# Side-chain replacements in a minibinder against ribosomal protein bL9c

The target is large ribosomal subunit protein bL9c from Nemaliales.

Target sequence: MSKKNIKLILNFNHKHLGQAGTIITVSQGYARNYLIPNNIAEQPTRKRLHYLAQLKNKETILQKQKQTQATNIKAQLETIYKFSIKRKVSDNNTIFGSITDKDVADTINLATGINLEKNQIELPLIKNTGLYDLNINLVSTVNAKIRLQVLPETI

Starting minibinder: DEDEEEFKKFLLRLLNFLDEIHRFLTKFFRKEYKSGNPELQEIFRNLFAIIDKMQNIAMELLAQ

All structures and binding outcomes here are computed predictions, and none comes from an experiment.

## 1. Phe29Val

Each design is compared with the reference, the best design so far, which for now is the starting sequence. Phe29, in the binder's first helix, rests against the target's helical residues Gln76, Thr79 and Ile80.

The Phe29Val variant, set against the reference, is predicted to be a weaker binder and is dropped. It cannot be placed on the target with confidence. Valine is probably too short to cover the surface that the ring spans.

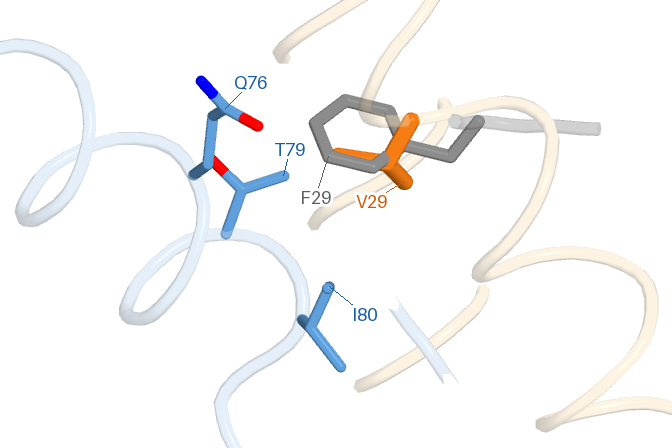
Phe29Val beside Gln76, Thr79 and Ile80, with the old side chain in gray, the new one in orange and target residues in blue. The close-ups each come from a single predicted structure, whose polar contacts are dashed; the text goes by what most predictions agree on, which may be fewer bonds.

## 2. Tyr33Asn + Phe48Leu

The binder's Tyr33, in helix 1, hydrogen-bonds to target Asn72 and lies against it and Gln76. Phe48, in binder helix 2, covers target Thr79 and Ile80.

This variant is expected to be less able to bind, so the reference stays. Asn33 only grazes Gln76, and Leu48 makes no lasting contact. Binder residues His22, Phe29 and Asp52 also lose interactions. Shrinking both rings plausibly loosens the whole patch, though their separate effects are unknown.

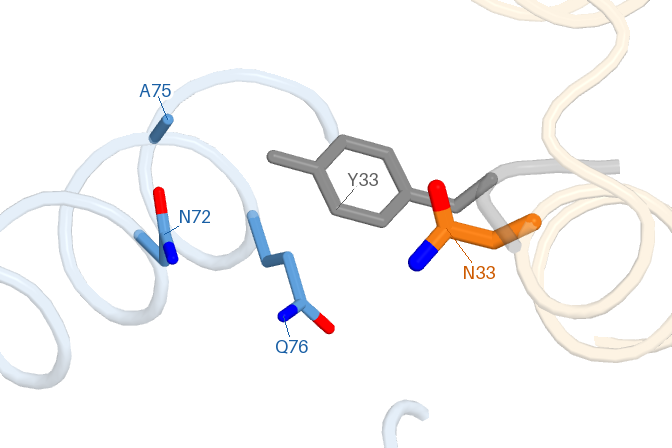
Tyr33Asn with target residues Asn72, Ala75 and Gln76.

## 3. Phe29Met

The binder's Phe29, whose ring meets target Gln76, Thr79 and Ile80, now becomes a flexible hydrophobic residue.

Phe29Met is predicted to be unfavorable for binding and is discarded. No reliable complex emerges. Taken with the valine result, this suggests that the site needs a broad, rigid ring and that hydrophobicity alone is insufficient.

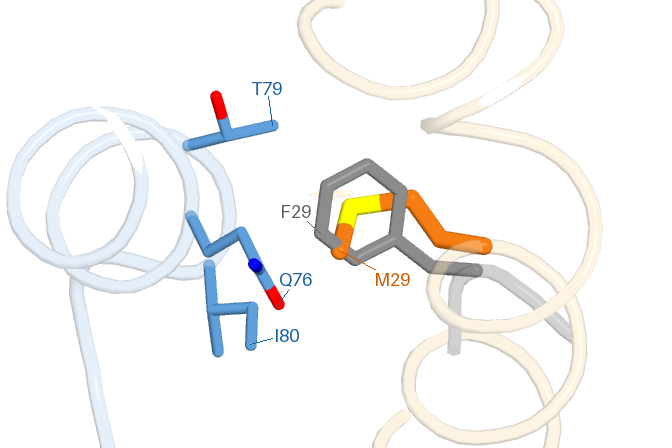
Phe29Met with target residues Gln76, Thr79 and Ile80.

## 4. Asp52Trp

Asp52, in binder helix 2, touches the target's loop residue Tyr81 and forms a salt bridge with Lys82.

Against the reference, Asp52Trp is a weaker binder in the prediction and is not kept. Its position on the target is uncertain. The replacement removes a charge pair and adds a bulky indole, which may not fit where a small polar group sat.

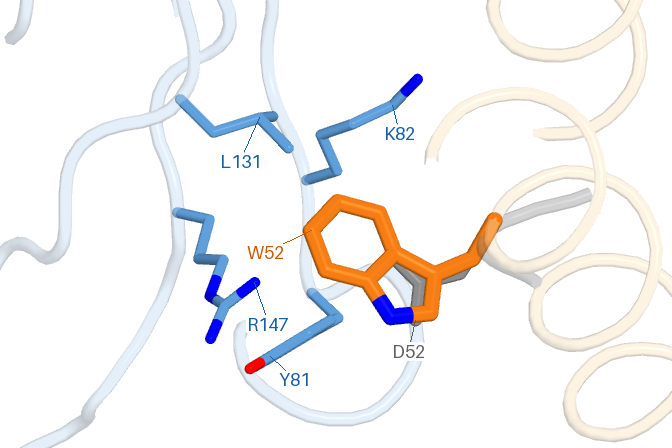
Asp52Trp with target residues Tyr81, Lys82, Leu131 and Arg147.

## 5. Asp19Tyr + Phe48Arg

Asp19, in binder helix 1, meets the target's strands, hydrogen-bonding to Ser84, pairing with the charge of Lys86 and touching Leu151. The binder's Phe48 lies over target Thr79 and Ile80.

The pair is expected to leave the binder far less able to bind, and the reference stands. No dependable binding arrangement is found. Either change could be responsible, since tyrosine cannot form the salt bridge and arginine brings charge to a largely nonpolar contact.

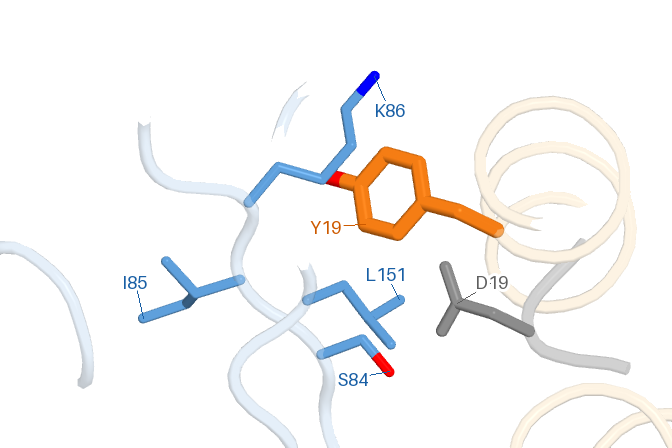
Asp19Tyr with target residues Ser84, Ile85, Lys86 and Leu151.

## 6. Asn16Phe

Asn16, a turn before Asp19 in binder helix 1, hydrogen-bonds to target Lys86.

Asn16Phe is predicted to be favorable for binding and becomes the reference. The ring lies against Lys86 and reaches Pro152, Glu153 and Ile155 at the target's C-terminal end. The binder's Leu12 and Arg13 also gain contacts, with Pro152 and Ile155 respectively. Burying this wider surface probably outweighs the loss of an exposed hydrogen bond.

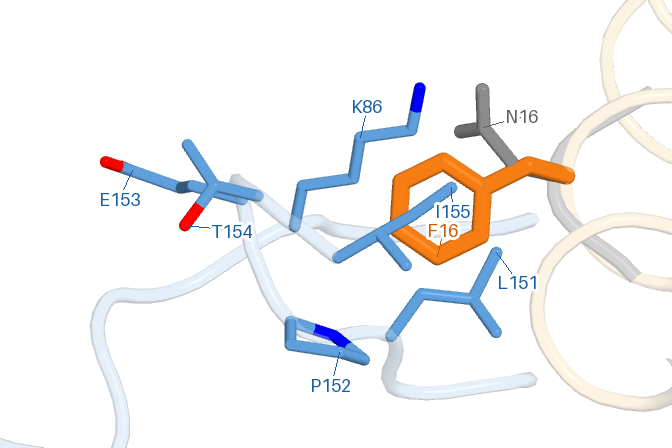
Asn16Phe with target Lys86 and the stretch from Leu151 to Ile155.

## 7. Phe16Tyr + Gln55Ala

The binder's new Phe16 sits among target Lys86, Pro152, Glu153 and Ile155. Gln55, in binder helix 2, hydrogen-bonds to target Lys82 and Gln149.

Relative to the reference, this variant is modelled as a weaker binder, so neither replacement is retained. Tyr16 still touches Lys86 and Ile155 and hydrogen-bonds to the Pro152 backbone, while Ala55 hardly reaches its former partners. The binder's Met59 gains contact with target Leu131, but its Arg13 loses Ile155 and its Asn56 loses Lys82. The cost could come from the altered ring fit, the shortened side chain or both.

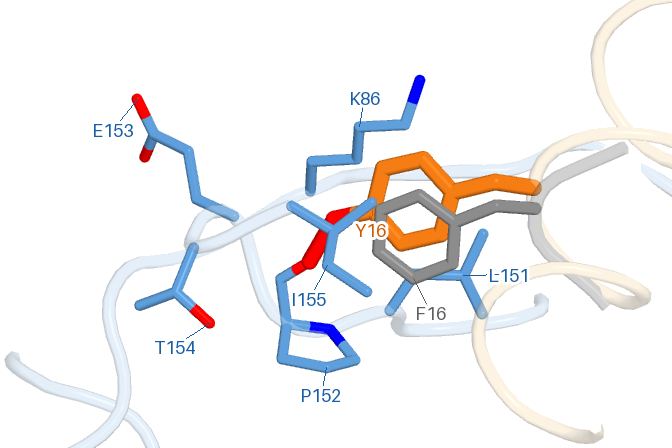
Phe16Tyr with target residues Lys86, Pro152, Glu153 and Ile155.

## 8. Tyr33Ser + Phe48Trp

The binder's Tyr33 hydrogen-bonds to target Asn72 and leans on Gln76, while its Phe48 meets Thr79 and Ile80.

This combination is expected to be much less able to bind and is set aside. The binder has no well-defined placement. Serine may be too short to reach the target helix, and tryptophan may be too large for the phenyl ring's space. The design cannot separate these explanations.

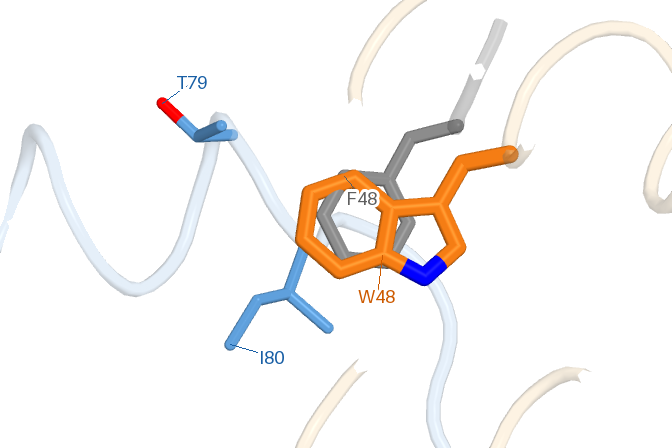
Phe48Trp with target residues Thr79 and Ile80.

## 9. Arg23Leu

Arg23, in binder helix 1, hydrogen-bonded to target Ser84 in the starting design. In the reference it sits close to the like charge of target Lys86.

Arg23Leu is computed to be unfavorable for binding and is not adopted. Leucine makes no persistent target contact, and the binder loses the Leu12 contact with target Pro152 and the Gln55 hydrogen bond to target Lys82. Removing an apparent repulsion is therefore no guarantee of improvement, and the local contacts do not explain why arginine does better.

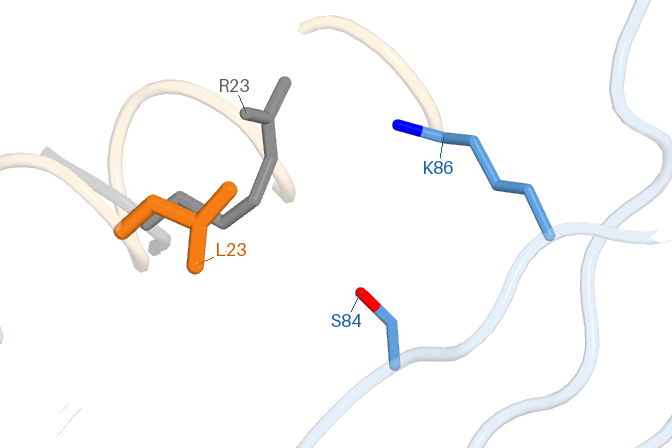
Arg23Leu with target residues Ser84 and Lys86.

## 10. Met59His

Met59, near the end of binder helix 2, touches Gly130 on a target strand.

The Met59His variant is predicted to be a stronger binder than the reference and takes its place. Histidine contacts target Gly130, Leu131 and Gln149 and hydrogen-bonds to Gln149, while the binder's Gln55 gives up its bond to that residue. The backbone of binder Asp52 gains a hydrogen bond to target Lys82. A flat ring with polar nitrogens seems well suited to this partly polar surface.

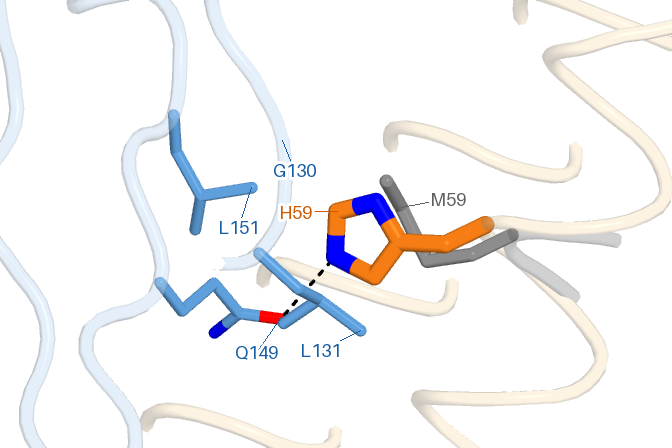
Met59His with target residues Gly130, Leu131, Gln149 and Leu151.

## 11. Arg13Gln + Asn56Asp

Arg13, in binder helix 1, lies against target Ile155. Asn56, in helix 2, hydrogen-bonds to target Lys82 and Arg147.

The variant is expected to bind about as well as the reference, which is retained. Gln13 has no stable contact, while Asp56 forms salt bridges with Lys82 and Arg147. A loss and a gain may cancel, or both changes may matter little.

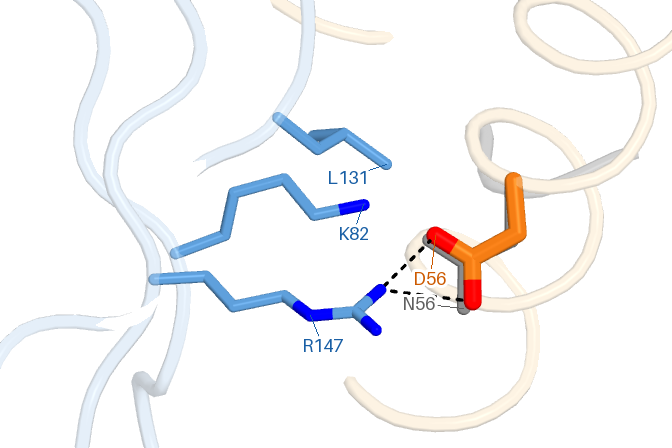
Asn56Asp with target residues Lys82, Leu131 and Arg147.

## 12. Arg13Leu + Phe48His

The binder's Arg13 touches target Ile155, and its Phe48 rests on Thr79 and Ile80.

Together these replacements are predicted to be strongly unfavorable for binding, and both are dropped. Leu13 keeps the Ile155 contact, but His48 only brushes its partners. The binder's Phe29 loses Gln76 and Ile80, its Tyr33 no longer lies against Asn72, and its Arg23 comes near the positive charge of target Lys86. This pattern points toward the smaller, more polar ring at position 48, without isolating it.

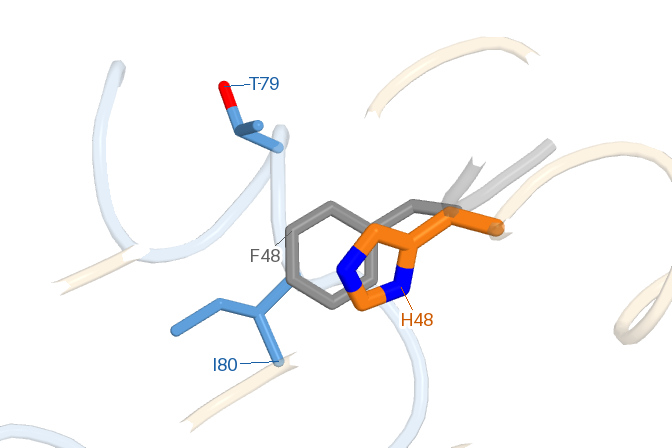
Phe48His with target residues Thr79 and Ile80.

## 13. Lys9Arg

Lys9, early in binder helix 1, makes only glancing contact with target Ile155.

Lys9Arg is modelled as an equivalent binder, so the reference is unchanged. Arginine is just as marginal a neighbor of Ile155. Exchanging one long, positive side chain for another at the rim probably changes little that the target encounters.

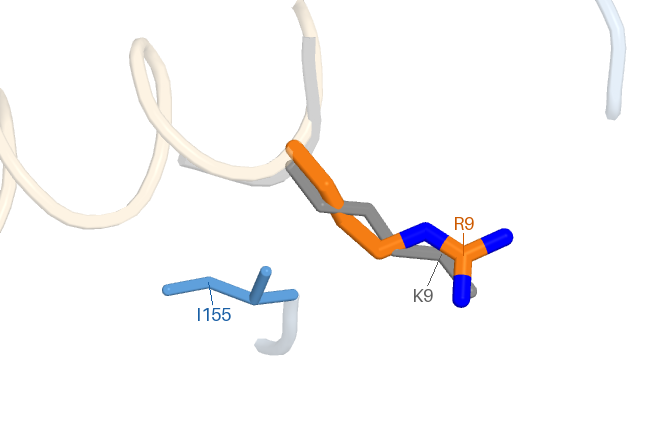
Lys9Arg with target residue Ile155.

## 14. Arg13Met

The binder's Arg13, which lies against target Ile155, is now replaced on its own.

Arg13Met is expected to leave the binder about as able to bind, and arginine stays. Methionine preserves the contact, which suggests that the charge is dispensable here. That tolerance adds to the suspicion that Phe48His caused the decline in design 12.

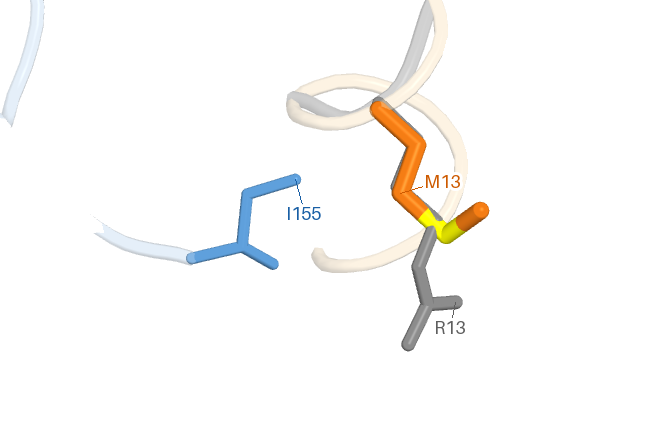
Arg13Met with target residue Ile155.

## 15. Asp52Asn + Gln55Ile

The binder's Asp52 touches target Tyr81 and holds Lys82 through a salt bridge and a backbone hydrogen bond. Its Gln55 also hydrogen-bonds to Lys82.

The pair is predicted to be favorable for binding and becomes the reference. Asn52 stays against Tyr81 and hydrogen-bonds to the backbone of target Ile80, while Ile55 lies along Lys82. The binder's His22 exchanges its bond to the Lys82 backbone for a nonpolar contact with that residue. Its Arg30 and Tyr33 gain hydrogen bonds to the backbones of target Leu110 and Asn72, respectively.

Unlike aspartate, asparagine can donate a hydrogen bond to a carbonyl, and isoleucine suits the hydrocarbon stem of lysine. Either or both may account for the gain.

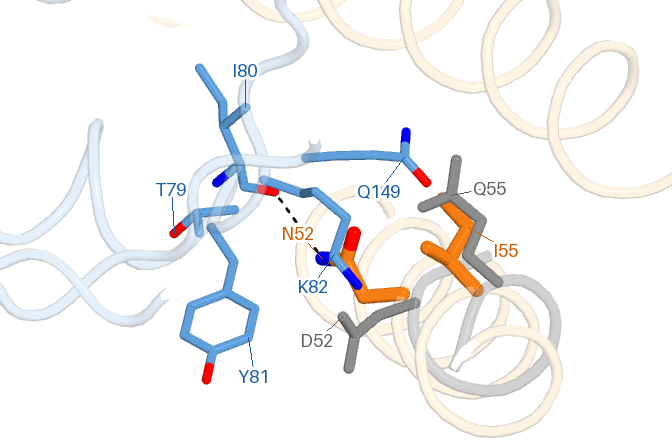
Asp52Asn + Gln55Ile with target residues Ile80, Tyr81, Lys82 and Gln149.

## 16. Arg45Ser

Arg45, in binder helix 2, only skims target Thr79.

Set against the reference, Arg45Ser is predicted to be a much weaker binder and is discarded. Serine skims Thr79 too, so the contacts do not explain the drop. One possibility is that arginine supports the binder's own structure, since serine is a poorer helix former.

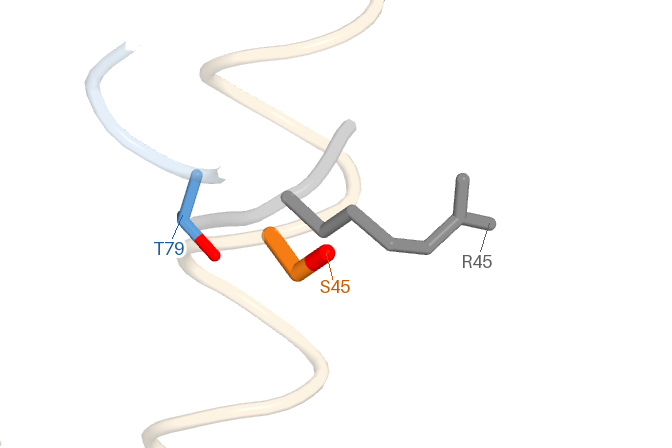
Arg45Ser with target residue Thr79.

## 17. Arg30Tyr + Tyr33Gln

Arg30, in binder helix 1, touches target Thr112 and hydrogen-bonds to the backbones of Leu110 and Thr112 at a helix end. The binder's Tyr33 hydrogen-bonds to target Asn72 and lies against it and Gln76.

The variant is expected to be less able to bind, and the reference holds. Tyr30 still touches Thr112 and Gln33 touches Gln76, but the hydrogen bonds at both positions disappear. Their loss is a likely cause, though neither replacement is tested alone.

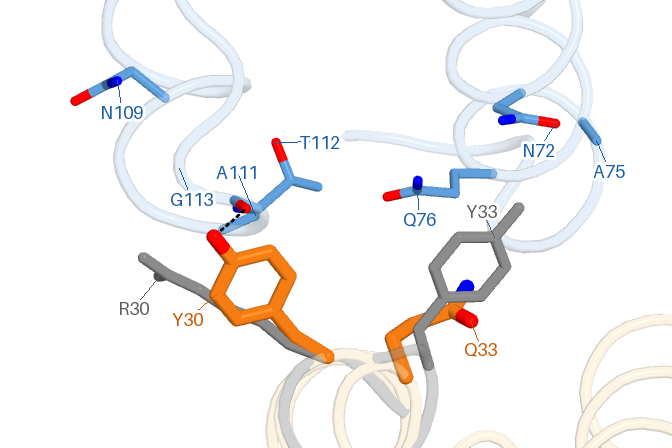
Arg30Tyr + Tyr33Gln with target residues Asn72, Gln76, Ala111 and Thr112.

## 18. His22Met

His22, midway along binder helix 1, fits against target Ile80 and Lys82 and hydrogen-bonds to the Ile80 backbone.

His22Met is computed to be highly unfavorable for binding and is not kept. No trustworthy model of the complex results. Methionine offers similar bulk but lacks the ring and its hydrogen-bond donor, which probably help fix the binder in place.

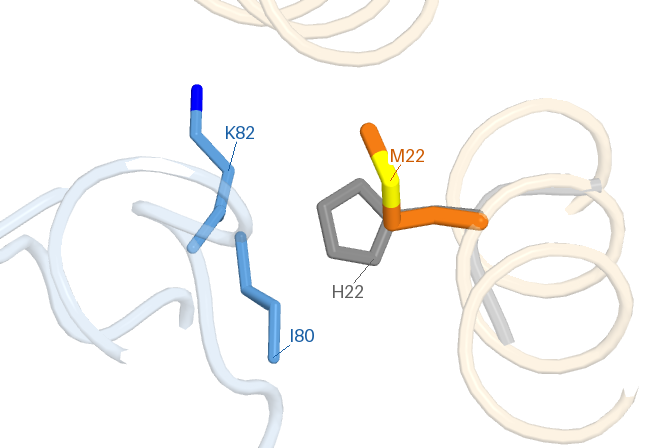
His22Met, with the variant laid onto the earlier design's pose, beside target residues Ile80 and Lys82.

## 19. Asn56Asp

The binder's Asn56 hydrogen-bonds to target Arg147 in the current reference.

Asn56Asp is predicted to be an equivalent binder, so asparagine stays. Aspartate again forms salt bridges with target Lys82 and Arg147, and as in design 11 no net benefit appears. The cost of stripping water from the charges may offset their attraction.

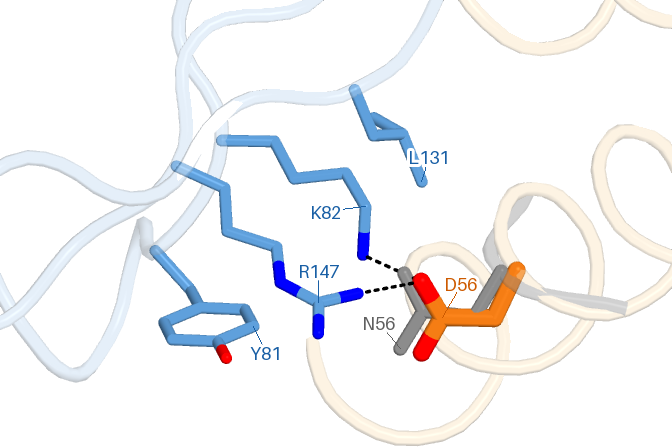
Asn56Asp with target residues Tyr81, Lys82, Leu131 and Arg147.

## The resulting binder

The best overall is design 15, which carries Asn16Phe + Asp52Asn + Gln55Ile + Met59His. It is predicted to bind far better than the starting design, with a confidently modelled interface.

Final sequence: DEDEEEFKKFLLRLLFFLDEIHRFLTKFFRKEYKSGNPELQEIFRNLFAIINKMINIAHELLAQ

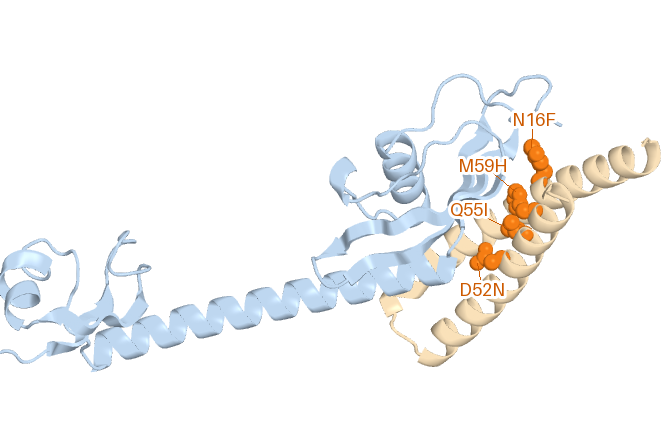
The whole final complex, with the target in pale blue, the binder in pale orange and side chains that differ from the start as orange spheres.

## What the target asks of a binder

Along the target helix from Asn72 to Ile80, the predictions favor the binder's Phe29, Tyr33 and Phe48. Every design that changes one of these rings fares worse, although only position 29 is varied alone. Beside them, the predictions favor hydrogen-bond donors that reach the target's backbone: His22 and Asn52 for Ile80, and Arg30 for Leu110 and Thr112. The evidence is most direct for His22.

On the target's strands and C-terminal end, the favored binder residues are a nonpolar ring at position 16 and a polar ring, histidine, at 59. The preferred design also keeps the acidic Asp19 facing target Ser84 and Lys86, and places the hydrophobic Ile55 along target Lys82, though both are tested only in pairs. Binder positions 9, 13 and 56 tolerate some change without predicted gain.

The predictions argue against shrinking the aromatic residues, putting tryptophan at binder position 52 or removing the hydrogen-bonding ring at 22. They also favor keeping the binder's Arg23 and Arg45, whose contacts give little sign of their value.